Mutating a minibinder against a Haloarcula CARDB domain-containing protein

The target is a CARDB domain-containing protein from Haloarcula: MQLTNTGSTTQEFEFTVTVDRETVYEETHTVAADEDGATVELDDALPDRQGTITIATTIAGTDISEETTFDDDNCYDVIVEYTGDNVVHWQSGSSDCDAFQ

The starting minibinder is: SRRRRILRVLEPILRNLAKDNGVSPATFDEILRNVKDVASAIADLARRDPEAWKWVTYAFTVDGFTVIIRVDGGRLLMPMSR

Predicted starting complex, target first:
């Protein structure tokens, strides 16, 4: 999964993953603002999807946040974007996951 | 074809979103018809303008359920549920 900053200033992304009320990932990442995609890859933030997953993103020092709860076994990527005004949680289809649902 | 590849990416995501939001089978069928039209539109655009298709957004609403499909550098994105 990825953290992406398309805003105009460097931000700290406070990112949390919870599975069935247990926090399994909690890190703060500095993500620069740059035209070439200030993007931070998170390799192990999402668990093998068992149970109810909640992802939460807060922009440090602000009231800007987003929270998404999902409950599936699919294989798609999550992209967290700070737009300069808000946070959006995007999902992107994986080419390796055609036709299994 | 590009239309077919687009549909192969989007359909699993749409099925999960429909399941997670309690979308009825009839509503899902209408959503899928609209997504097929979006995939056709993207494929047609890609033939006419190989760069413009990479930076488009489509949105539609069926029975109060809004679908947003964004193309970001050729990568298909949809918002997750809140």
């Amino acid at each position: 999964m990825q953290l992406t900053n398309t805003g105009s200033t460097t931000q700290e992304f406070e990112f949390t993953v919870t599975v069935d009320r247990e926090t399994v990932y909690e890190e703060t990442h500095t993500v620069a603002a740059d035209e070439d995609g200030a993007t931070v890859e998170l390799d192990d933030a999402l668990p093998d999807r068992q149970g109810t997953i909640t992802i939460a993103t807060t922009i440090a020092g602000t009231d800007i946040s987003e929270e998404t709860t999902f409950d599936d076994d699919n294989c798609y990527d999550v992209i967290v974007e700070y737009t300069g005004d808000n946070v959006v949680h995007w999902q992107s289809g994986s080419s390796d996951c055609d036709a299994f649902q | 074809s590009r239309r077919r590849r687009i549909l192969r990416v989007l359909e699993p995501i749409l099925r999960n979103l429909a399941k997670d939001n309690g979308v009825s089978p009839a509503t899902f069928d209408e959503i899928l018809r609209n997504v097929k039209d979006v995939a056709s539109a993207i494929a047609d655009l890609a033939r006419r303008d190989p760069e413009a298709w990479k930076w488009v957004t489509y949105a539609f609403t069926v029975d109060g359920f809004t679908v947003i499909i964004r193309v970001d550098g050729g990568r298909l994105l949809m918002p997750m549920s809140r």

All structures and binding effects here are computed rather than measured.

What is the predicted effect of N16→V with R70→F on the starting binder, our first parent? Its helix residue N16 grazes target D72, while strand residue R70 forms a salt bridge with target E81 and rests against W90.

Modelled binding suffers greatly, and no reliable pose emerges. Phenylalanine cannot keep the salt bridge, though either mutation could be responsible.

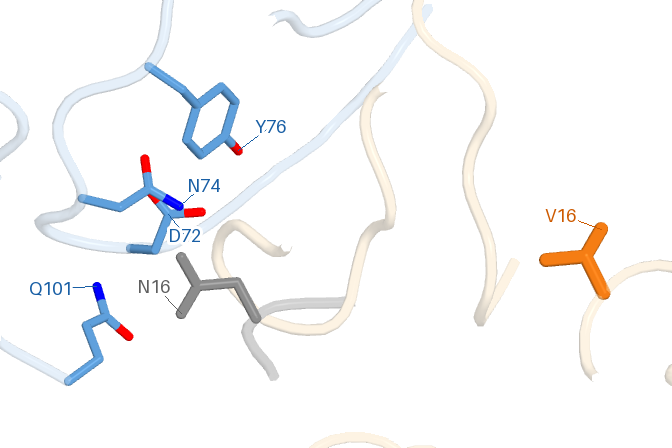
N16→V laid onto the parent's pose near target D72, N74 and Y76, with the old side chain gray, the new one orange and target residues blue. Dashes in these pictures mark polar contacts in a single prediction; the description keeps to bonds found in a majority of the models.

True or false: R70→V alone, replacing the binder's partner for target E81 and W90, strengthens predicted binding?

False; it gets much weaker, with no dependable pose. This parent probably relies on arginine's charge and reach.

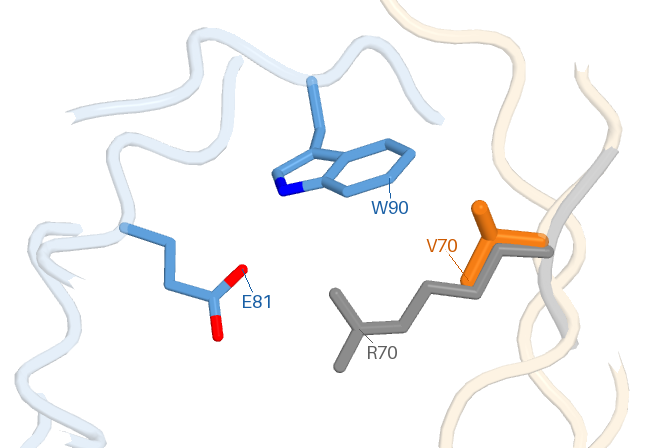
R70→V laid onto the parent's pose, beside target E81 and W90.

How is predicted binding affected by K19→L with M80→F? Binder K19, on the first helix, brushes target D71. M80, on the third strand, nestles among target T68, F70, V78, H89, W90 and Q91, pairing its backbone with H89.

Very negatively, and the pose becomes uncertain. A rigid ring may fit poorly where flexible methionine sat, but the lost lysine charge could also matter.

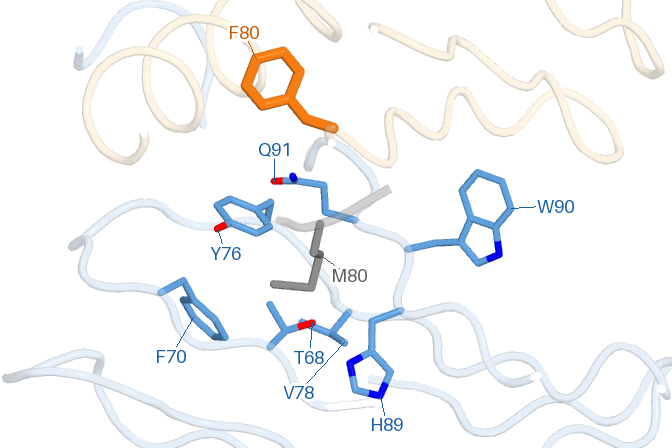
M80→F laid onto the parent's pose, among target T68, F70, H89 and W90.

How would you characterise N16→L with L17→M? These binder helix residues only skim target D72 and Q91, respectively.

Unfavourable: predicted binding suffers, and no pose is convincing. Leucine, like valine earlier, removes a polar group near the target's aspartate, but neither was tried alone.

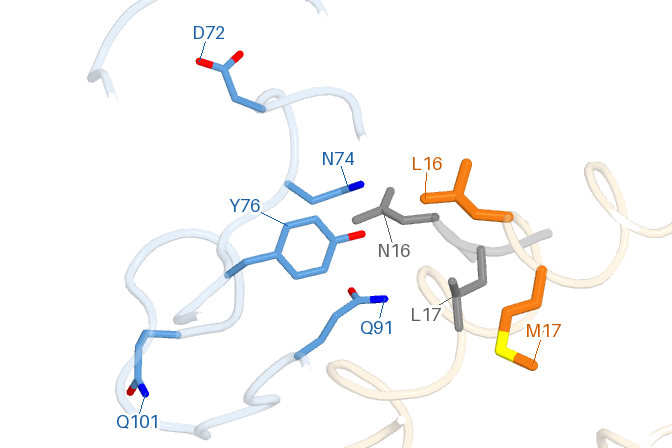
N16→L and L17→M near target D72, N74, Y76 and Q91.

Is it true that R75→Y with L76→A improves computed binding? On the binder's third strand, R75 hydrogen-bonds to target Q2, and L76 lightly touches target Q91, S92 and G93.

No, it gets far weaker, and the binder has no trustworthy placement. Losing arginine's long polar reach may contribute, as may shrinking the leucine.

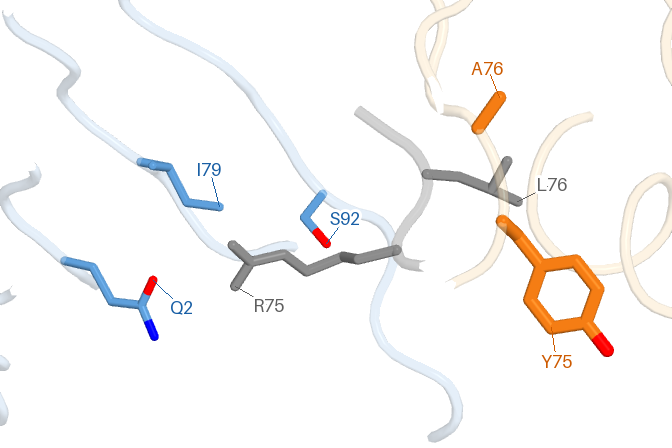
R75→Y and L76→A laid onto the parent's pose, near target Q2, I79 and S92.

What happens to predicted binding with L76→I and S81→E? Binder L76 skims the target's Q91–G93 stretch, and S81 makes a backbone hydrogen bond with target T68.

It falls sharply, leaving the pose unresolved. Another negative charge may be unwelcome on this acidic target, although the branched isoleucine cannot be excluded.

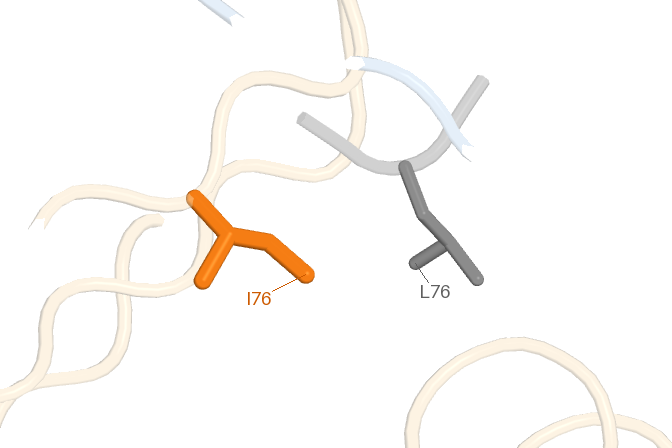
L76→I laid onto the parent's pose, with no target residue close enough to draw.

What effect do L76→T and M80→Q have? Binder L76 makes only glancing contact, whereas M80 lies against target F70, W90 and their neighbours.

A neutral one: predicted binding is about the same, and the parent stays. The binder adopts a different pose in which neither new residue steadily touches the target, so this says little about glutamine's fit in the methionine site.

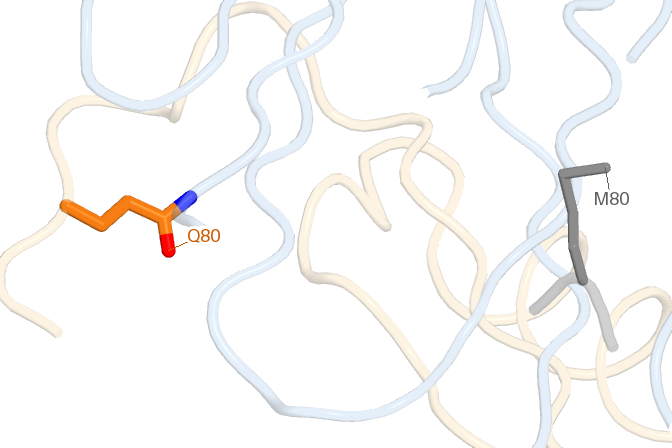
M80→Q with the old binder laid onto the new pose, and no target residue close enough to draw.

True or false: R75→V, which removes the binder side chain that reaches target Q2, strengthens modelled binding?

False; binding gets much weaker and no clear pose remains. With tyrosine also faring badly, the position appears to need something long, flexible and positively charged.

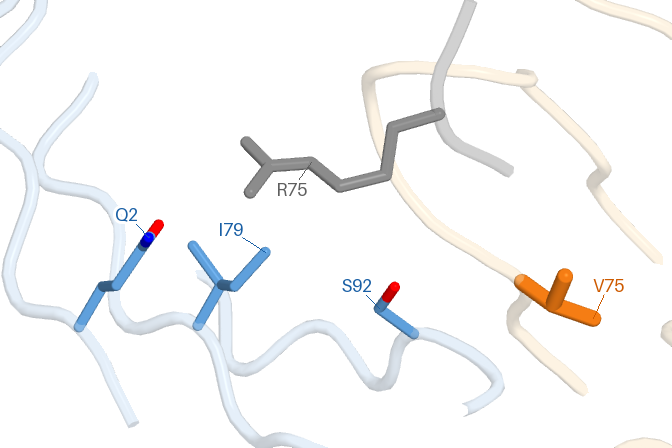
R75→V laid onto the parent's pose, near target Q2, I79 and S92.

How is predicted binding affected by R8→D? This binder helix arginine forms a salt bridge with target D98.

It isn't, really, and the mutation is not kept. D8 makes no lasting contact, while binder N16 gains a hydrogen bond to target N74. The bridge seems dispensable, or the new bond offsets its loss.

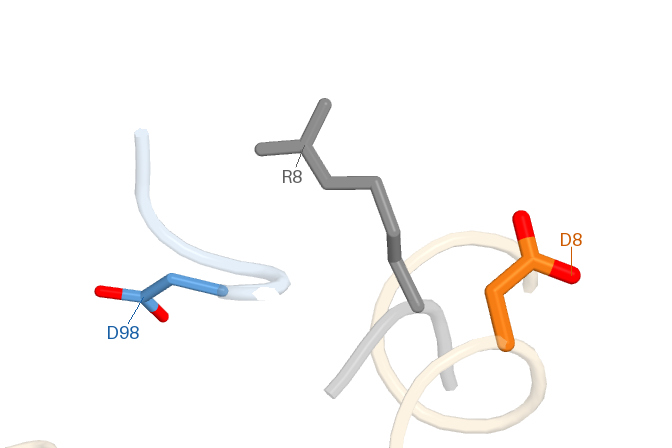
R8→D near target D98.

How would you describe the effect of P79→A? This proline, in the binder's third strand, leans on target W90.

Strongly favourable: predicted binding improves greatly, and this variant becomes the parent. A79 still meets W90, but the pose shifts. Binder R2 now touches target F100, I13 reaches S92, and N16 hydrogen-bonds to Y76. Binder R70 loses its bridge to target E81, L77 leaves W90, and M80 leaves T68. Proline restricts the backbone and lacks an amide hydrogen, so alanine probably lets the strand settle better while staying small.

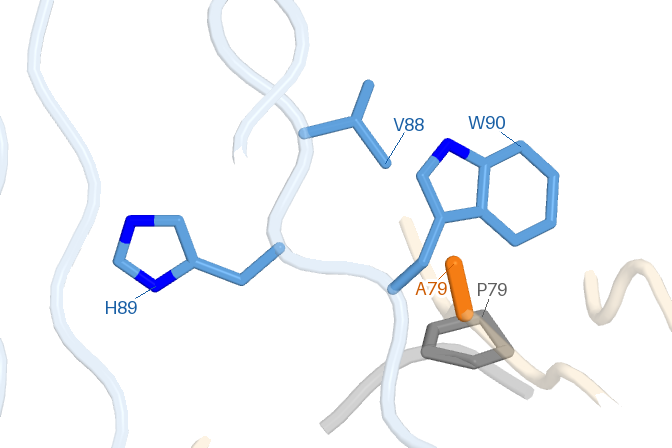
P79→A beside target V88, H89 and W90.

Is it true that A79→I, enlarging the binder side chain against target W90, improves predicted binding?

No, it gets far weaker. I79 touches target V88 as well as W90, and binder L77 regains W90, but binder R2 and D20 come away from target F100 and T68. The extra bulk may lever the binder out of its best position.

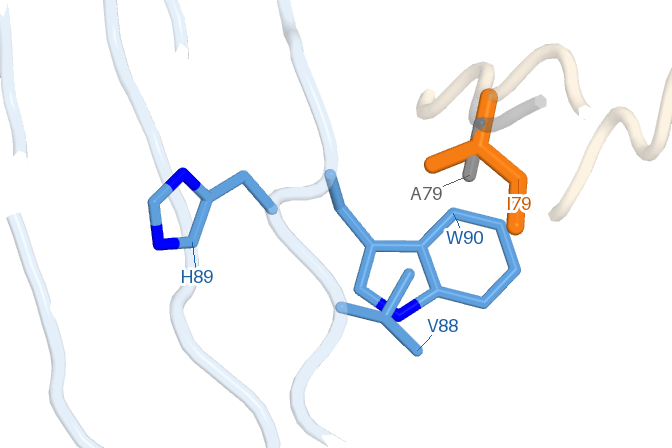
A79→I beside target V88, H89 and W90.

What does K19→E do to computed binding? In this parent, binder K19 forms a salt bridge with target D71.

It weakens it. Although binder L77 picks up target W90, E19 puts a negative charge near D71, probably turning attraction into repulsion.

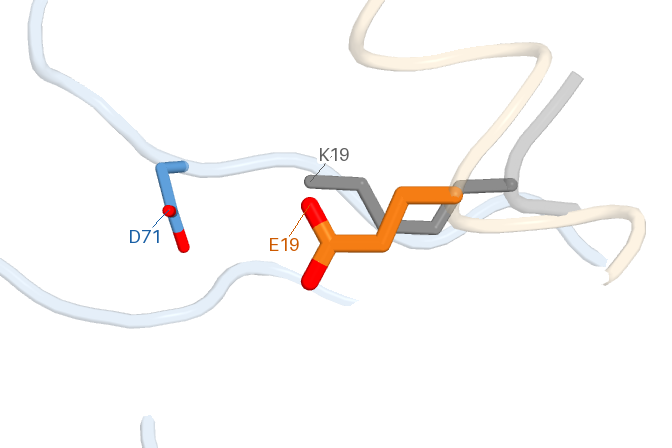
K19→E near target D71.

What is the effect of I13→H? This binder helix isoleucine sits against target Y76, Q91 and S92.

Strongly unfavourable: predicted binding suffers badly, with no credible pose. A flat, polar ring is probably a poor substitute for a compact hydrophobic side chain here.

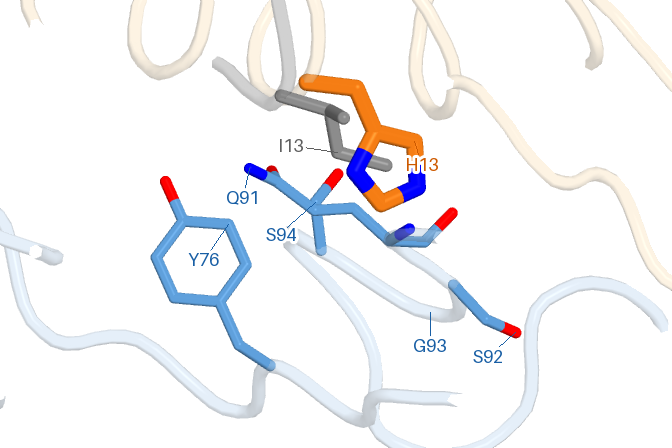
I13→H near target Y76, Q91 and S92.

True or false: I6→L with L77→I strengthens predicted binding? Binder I6, in the helix, touches target F100, and strand residue L77 rests on target I79 and S92.

False; it gets weaker. I77 keeps those partners and adds W90, but L6 has no stable contact, and binder D20 loses target T68. Side-chain shape seems to matter even between isomers, though the two effects cannot be separated.

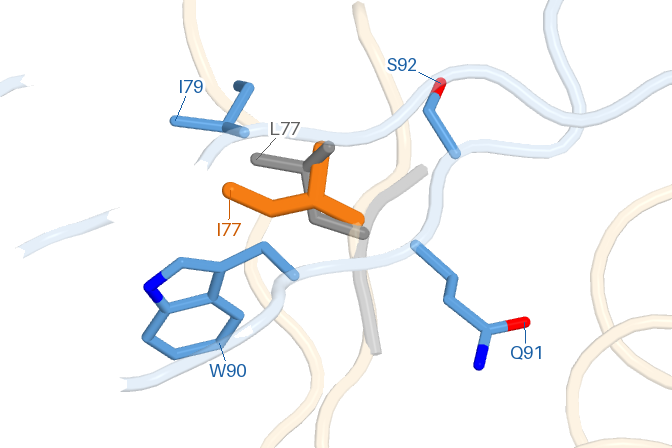
L77→I near target I79, W90 and S92.

How is modelled binding affected by K19→R with N21→H? Binder K19 pairs with target D71, while nearby N21 has no consistent target contact.

Positively, and both mutations pass into the new parent. R19 keeps the salt bridge and adds a hydrogen bond to the backbone of target T69, while H21 grazes target E66. Binder L77 regains target W90, though N16 and L17 no longer press on target Y76 and Q91. Arginine's broader hydrogen-bonding group is a plausible reason, but histidine may contribute too.

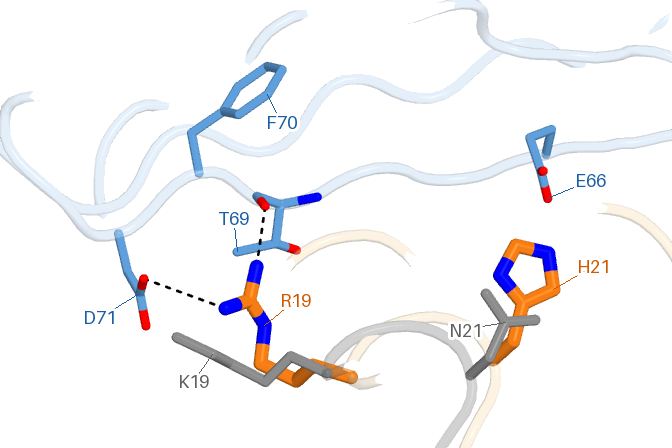
K19→R and N21→H near target E66, T69 and D71.

How would you characterise R70→V with V71→N? On the binder's second strand, R70 now simply lies against target W90, and V71 makes no persistent target contact.

Favourable: predicted binding improves, and both mutations are kept. V70 still touches W90, while N71 stays off the target, so the contacts do not explain the gain. R70→V was very costly in the starting binder, where arginine bridged to target E81. That bridge disappeared with P79→A, which may have made valine acceptable, although V71→N could also be responsible.

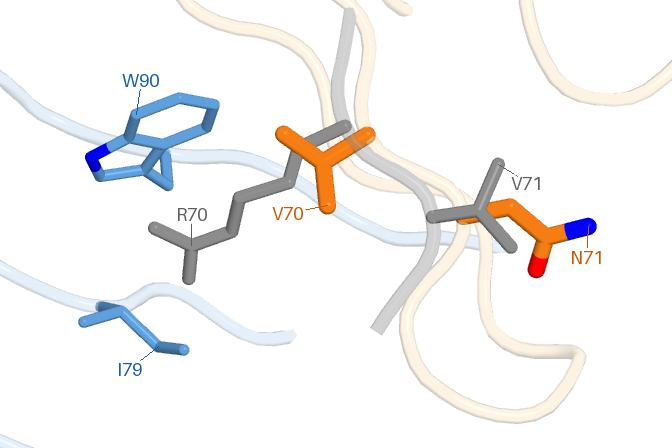
R70→V and V71→N near target I79 and W90.

The best design overall carries K19→R, N21→H, R70→V, V71→N and P79→A. It has a confidently modelled interface and is predicted to bind far better than the start: SRRRRILRVLEPILRNLARDHGVSPATFDEILRNVKDVASAIADLARRDPEAWKWVTYAFTVDGFTVIIVNDGGRLLMAMSR

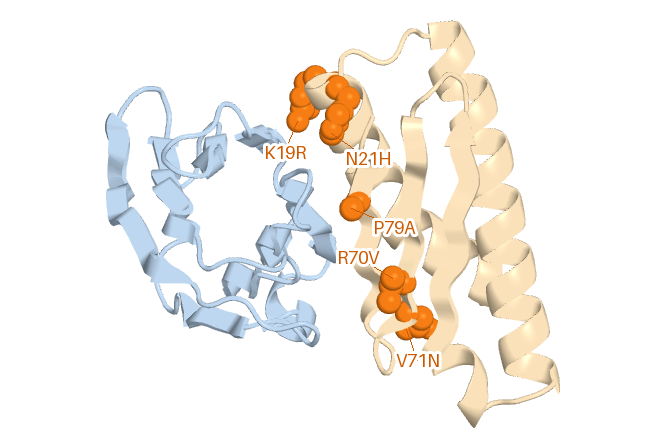
The final complex, with the target pale blue, the binder pale orange and side chains that differ from the start as orange spheres.

So what does this target want from a binder? The predictions favor a strand that pairs with the target's backbone, here binder M78 with target Q91, and hydrophobic cover for target W90, supplied by binder I68, V70, L77 and A79. Position 79 does best as a small alanine. Binder position 75 favors arginine, which ends up bridging to target D77 and hydrogen-bonding to S92.

Along the binder's helix, the predictions favor isoleucine at 13, against target Q91 and S92, and a positive charge at 19, facing target D71 and T69. Polar residues complete the interface: binder N16 hydrogen-bonds to target Y76 and Q91, D20 to the T69 backbone, and H21 to E66.

The predictions argue against proline or isoleucine at binder position 79, histidine at 13, a negative charge at 19, valine at 75, and removing the arginine at 70 while it still pairs with target E81.